The target was a serine/threonine protein kinase, possibly just one domain of it. The site was a mostly helical surface with hydrophobic side chains flanked by basic ones.

Target sequence: MSPSWKQFGIKAEFVERVKVKMKNPATKERIKGLLEGITKYDLQDRAKVRKWAKTFAKILNEPLTETQEDQLVNFIIAQKIDPNNMLHLIKLYTMFR

Starting minibinder, 87 residues: SEEVREKLERIMLRVAKEMLEEGLISEEVYEIGKEIGRLLIRRGGISLEEDERDVKIFFKAMFELWAEFYTIEELRKKLEKAKKKAQ

In silico complex, binder last:
Amino acid sequence: MSPSWKQFGIKAEFVERVKVKMKNPATKERIKGLLEGITKYDLQDRAKVRKWAKTFAKILNEPLTETQEDQLVNFIIAQKIDPNNMLHLIKLYTMFR
Amino acid sequence: SEEVREKLERIMLRVAKEMLEEGLISEEVYEIGKEIGRLLIRRGGISLEEDERDVKIFFKAMFELWAEFYTIEELRKKLEKAKKKAQ
């Protein structure tokens, strides 16, 4: 079965580059800071998710086209992420392992 | 059922022990993570309809996530939340 994010047009090469860059502890801490305090309602707000996607891309030095931003936003919205649901977060993490 | 929960716990403990022995998680992550995992198993939502290999992948992802992205204090807070949800 192909990963859910592929169905949204997100490229495997991009995911692999993100995974490699996330191994850097300083980068991890910057991303954790960016995500601090995010609620499940924030993650359903397309404008907020787009802003976070842009900041995420800047931290990782991964420039995104507007199409790529749309793809990421659509994926995040579709996941209906609840940051307080640990089972949900574990399942989400599993998609990218 | 209790049999399902016991099987899930057995798989989780085996995964956690292997990861500790391989140096992938600290002893603190191992101890706290096991307790959070036990509470998650008891609440339900983890399916044995998946084969055992998929269950092992789920638990490995769980401990990896905690080891890579959480401080010990954050994990203790997660444990307290999990205890309250179990009530």

All structures and binding outcomes here were computed, not measured. Each round made replacements in the binder and compared the variant with the parent, the best design so far.

Round 1 was I46A/E74D. Loop residue I46 had packed on target L87, and E74 in helix 4 had formed a salt bridge with target K32. In the model, the pair left the binder worse at binding. Neither new residue kept a steady contact, probably because both were too short.

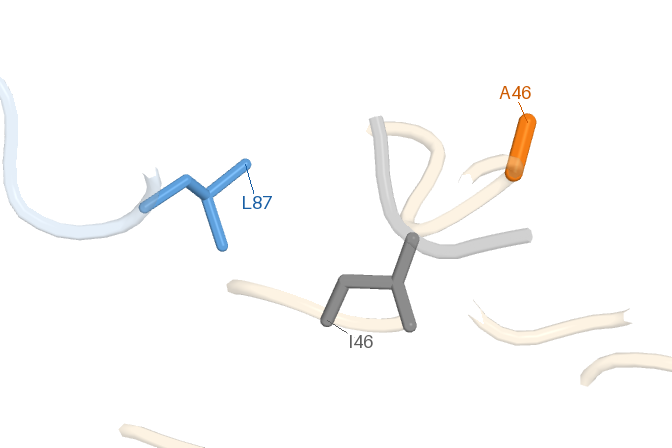
I46A beside target L87, with the old side chain gray, the new one orange and target residues blue. Throughout, dashed lines are the polar contacts of just the one model drawn; only those that persist from model to model count as bonds in the text.

Round 2 tried L40W/E74D. L40, in helix 2, had rested on target M86 and L87, while E74 paired with K32. The replacements were predicted to be detrimental. W40 kept both partners, but the salt bridge went, as did contacts from binder L65, F69 and K78. The bulky indole may have disturbed the fit, though D74 could also have been responsible.

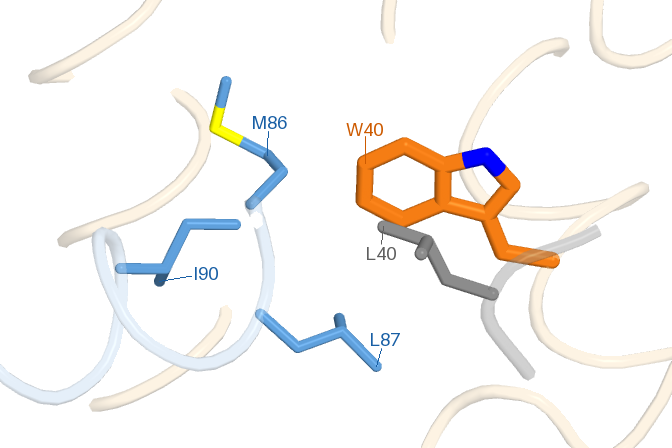
L40W with target M86, L87 and I90.

Round 3 made G45D/F69E. Loop residue G45 had grazed target L87 and K91; F69, in helix 3, had packed on target K28 and made a backbone hydrogen bond with K32. The modelled grip loosened sharply. No reliable pose emerged. Losing the aromatic ring, or placing a charge near L87, may have outweighed any attraction to the lysines.

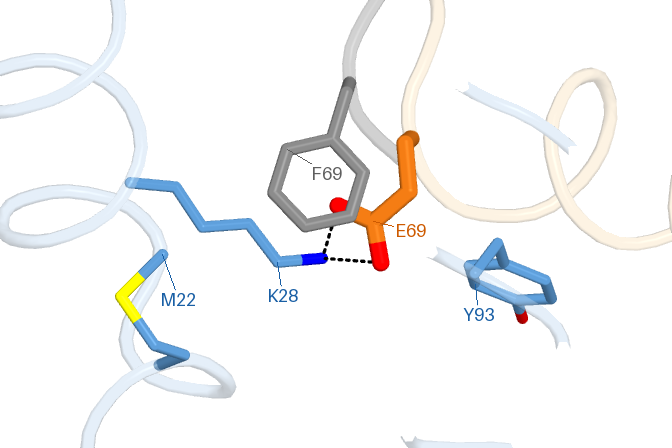
F69E with target M22, K28 and Y93.

Round 4 combined L40E/F69Q, replacing the leucine on target M86 and L87 and the ring on K28. The parent was by far the better predicted binder. The variant could not be placed confidently, plausibly because two hydrophobic contacts had turned polar at once.

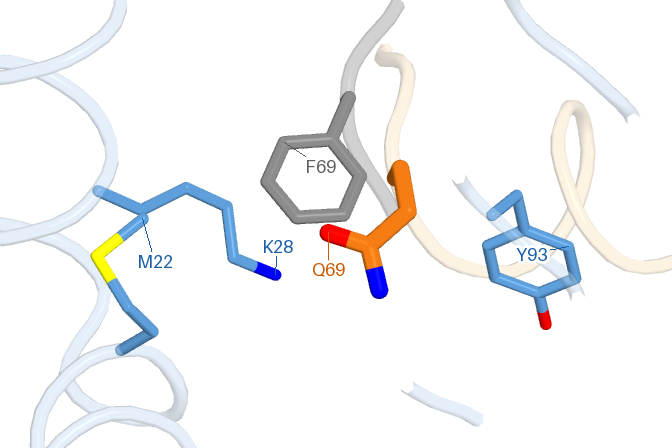
F69Q with target M22, K28 and Y93.

Round 5 was A61F/T71V. A61, in helix 3, had sat against target Y93 and T94, while loop residue T71 had no steady contact. The variant appeared much worse at binding in the model. It had no trustworthy pose; phenylalanine was probably too large for the space alanine had occupied.

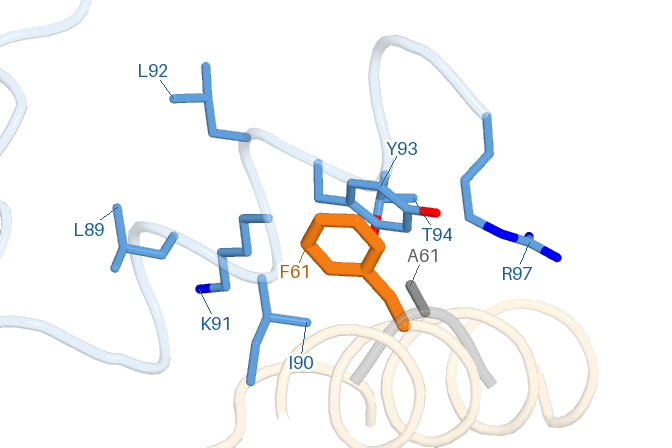
A61F laid onto the parent's pose, with target residues including I90, Y93, T94 and R97.

Round 6 tested K60R/M62F in helix 3. K60 had brushed target R97, and M62 had packed on target I90. The pair was predicted to harm binding. F62 still met I90, but R60 put a positive charge close to R97, and binder K78 lost target M86. Repulsion or the stiffer ring could have contributed.

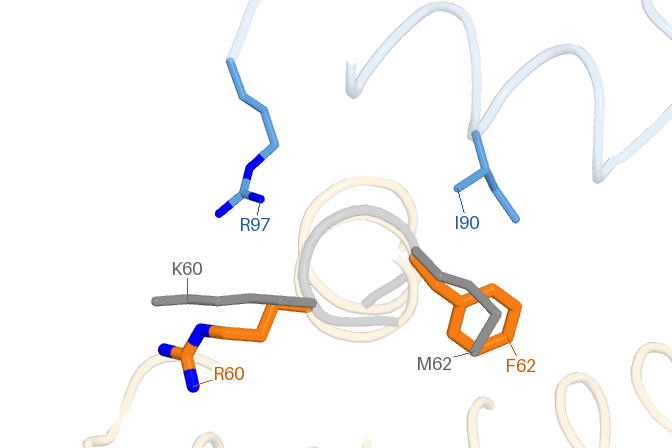
K60R/M62F with target I90 and R97.

Round 7 made E68Q/Y70F. E68, in helix 3, had a backbone hydrogen bond with target K28, and loop residue Y70 lay lightly against target K32, M86 and L89. The predicted grip tightened, and the variant became the parent. Q68 kept the bond, while F70 only grazed K32. Binder I36 gained target M86 and F69 gained target Y93, although I46 loosened from L87. Removing a charge and a hydroxyl may have let the surfaces settle together, but neither replacement was tested alone.

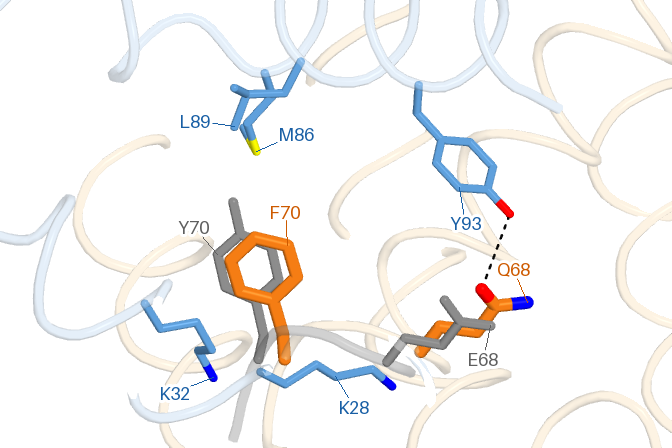
E68Q/Y70F with target K28, K32, M86, L89 and Y93.

Round 8 tried G44Q/E74W. Loop residue G44 had barely reached target L87, and E74 still paired with K32. The parent was predicted to bind far better. Q44 found no steady partner, and W74 lay on target L35 and E36. Binder F69 moved from target K28 to I31 and L35, and the backbone bonds of Q68 and F69 vanished, though A67 gained one with K32. Losing the salt bridge may have let the binder slip.

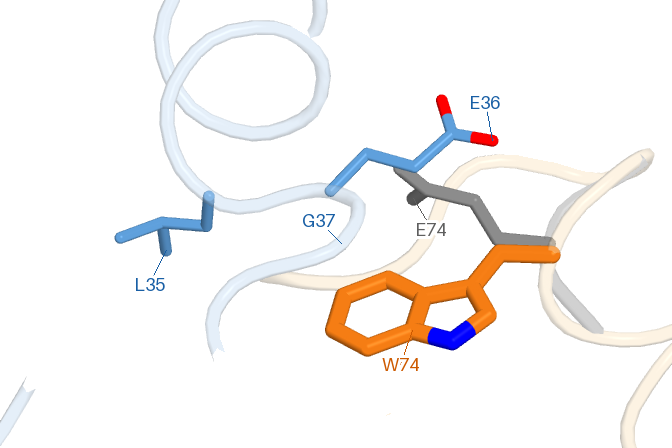
E74W with target L35, E36 and G37, the old binder laid onto the new pose.

Round 9 was G44M/L65V. G44 had skimmed target L87, while L65, in helix 3, had spanned target L89, I90 and Y93. Modelled binding became much worse. M44 packed on L87, but V65 retained only Y93, and binder I36 lost target M86. Valine, shorter and less suited to a helix, probably left this hydrophobic patch underfilled.

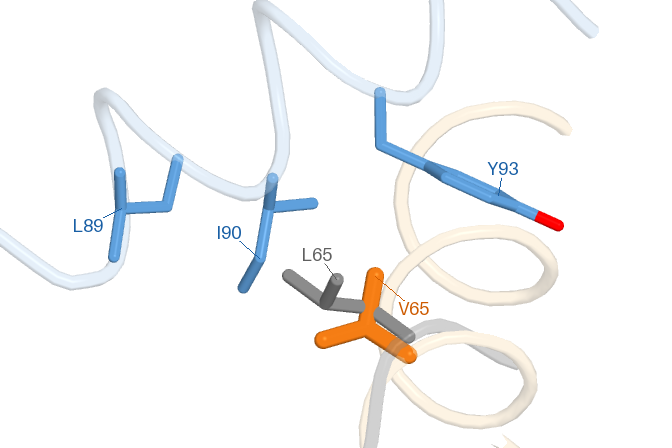
L65V with target L89, I90 and Y93.

Round 10 paired L65D/F69Q, replacing that same leucine and the ring that lay on target K28 and Y93. The combination was predicted to be severely detrimental. No dependable pose was found, consistent with the cost of burying a carboxylate while also giving up aromatic packing.

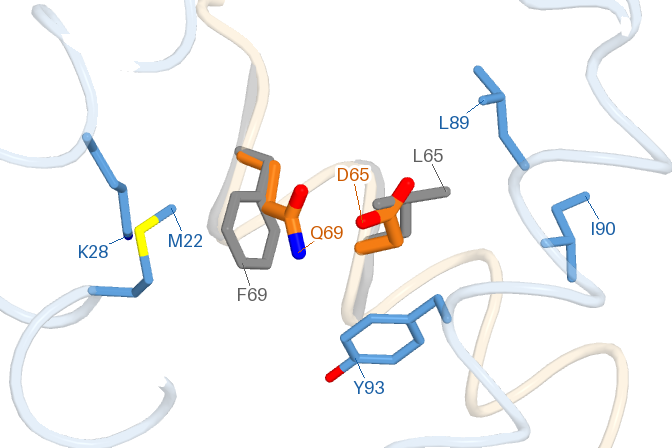
L65D/F69Q laid onto the parent's pose, with target M22, K28, L89, I90 and Y93.

Round 11 made I46Y/K81L. I46 by then only brushed target L87, and K81, in helix 4, had a hydrogen bond to target N84. The computed grip loosened. Y46 packed on L87, but L81 had no steady contact, suggesting that the added packing did not repay the lost bond.

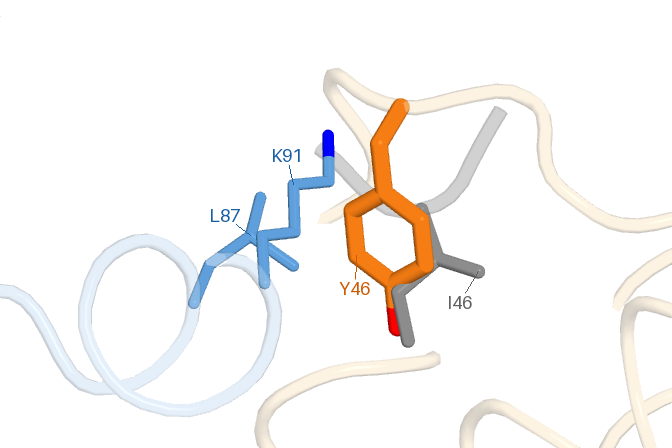
I46Y with target L87 and K91.

Round 12 tested A61S/K78W. A61 had packed on target Y93, and K78, in helix 4, on target M86. Of the two designs, the variant was the better predicted binder and became the parent. S61 packed on Y93 and T94 and hydrogen-bonded to target T94 and R97. W78 kept M86, which gained binder F70 and lost I36. A small hydroxyl seemed to suit the tight polar edge, and an indole the methionine, but their contributions were not separated.

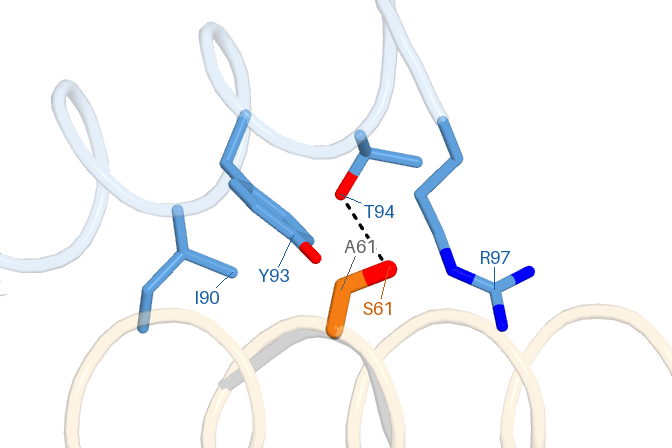
A61S with target I90, Y93, T94 and R97.

Round 13 was M62P/F69K. M62 had rested on target I90, while F69 now packed on target M22, K28 and Y93 and kept its backbone bond with K32. The model showed far worse binding. The pose was uncertain. Proline likely disrupted helix 3, and lysine would have faced like charges.

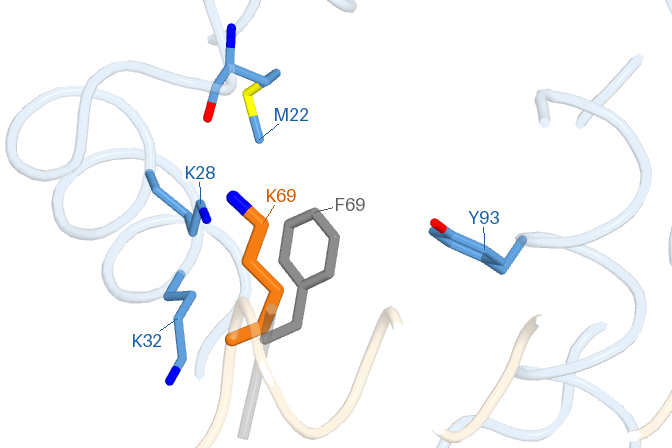
F69K laid onto the parent's pose, with target M22, K28, K32 and Y93.

Round 14 tried D51S/K84R, in a binder loop and helix 4 respectively, where neither residue had a steady target contact. The pair was predicted to be about neutral, and the parent stayed. The new residues made no steady contacts either, presumably lying outside the interface.

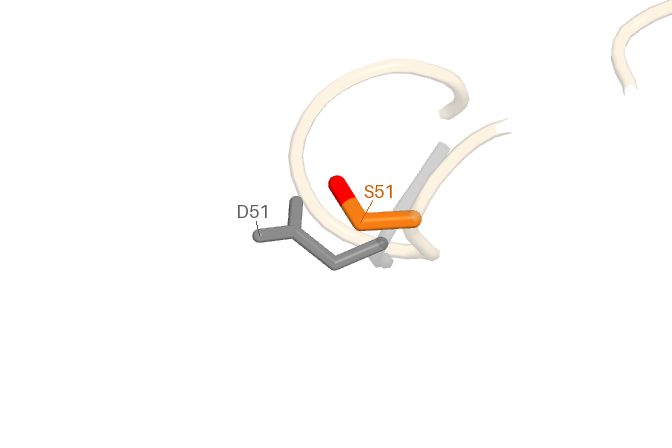
D51S, with no target residue close enough to draw.

Round 15 made Q68N/F69W. Q68 had a backbone bond with target K28 and a hydrogen bond to Y93; F69 had packed on target M22, K28 and Y93. The modelled grip neither tightened nor loosened appreciably, so the parent was kept. Both backbone bonds survived and both residues lost Y93, while W69 covered target M22, K28, I31 and K32. The wider ring's packing may have offset the losses.

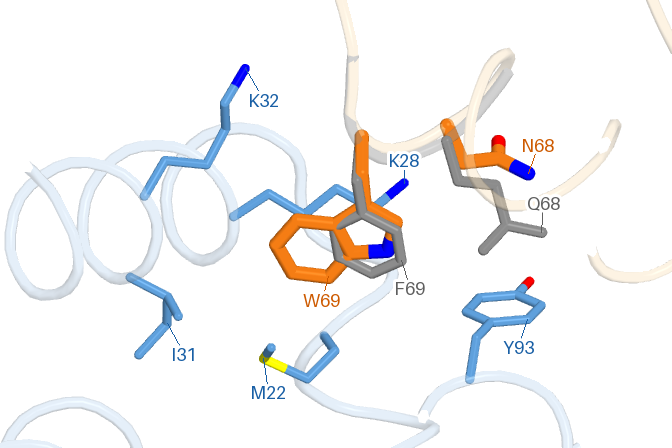
Q68N/F69W with target M22, K28, I31, K32 and Y93.

Round 16 combined S61N/E74Y. S61 had packed on target Y93 and T94 and hydrogen-bonded to T94 and R97, while E74 held the K32 salt bridge. The parent was much the better predicted binder. N61 packed on Y93 and R97 but bonded only to T94, Y74 merely grazed target P83 and N84, and binder Q68 lost both hydrogen bonds. Crowding at 61 and the missing salt bridge were both plausible causes.

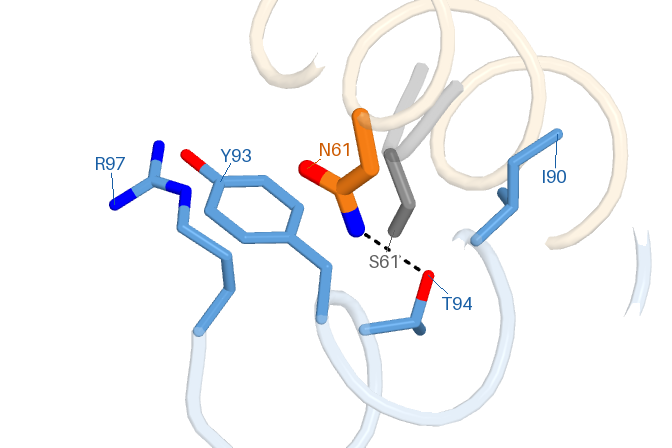
S61N with target I90, Y93, T94 and R97.

The best design came from round 12 and carried A61S/E68Q/Y70F/K78W. It was predicted to bind far better than the start, with a confidently modelled interface.

Final sequence: SEEVREKLERIMLRVAKEMLEEGLISEEVYEIGKEIGRLLIRRGGISLEEDERDVKIFFKSMFELWAQFFTIEELRKWLEKAKKKAQ

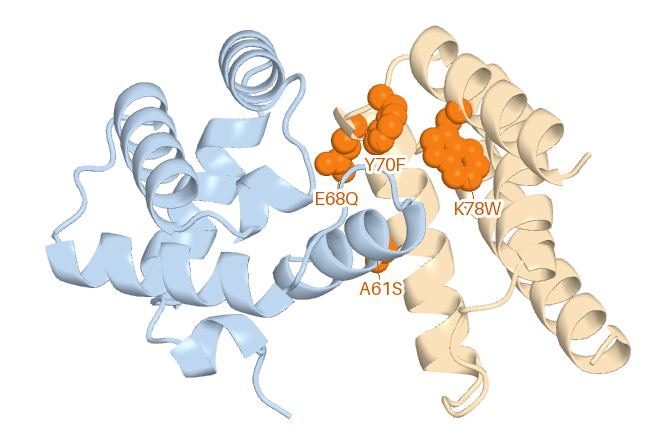
The final complex, with the target pale blue, the binder pale orange and side chains that differ from the start as orange spheres.

Because replacements came in pairs, preferences at single positions remained inferences. The predictions favored a hydrophobic center built on binder helix 3: L65 across target L89, I90 and Y93, with F58 and M62 on I90. Binder L40, W66, F70 and W78 gathered around target M86, with L40 also on L87. Position 69 favored an aromatic ring, phenylalanine or tryptophan, against target M22 and K28.

At the edges, the predictions favored polar side chains of suitable length: a small serine at binder 61 for target T94 and R97, E64 for Y93 and R97, Q68 for Y93, and E74 for K32. Every variant lacking that last salt bridge fared worse. The changes to avoid, by these predictions, were polar or charged residues at binder 40, 65 and 69, a shorter side chain at 65, bulk at 61 and proline within helix 3.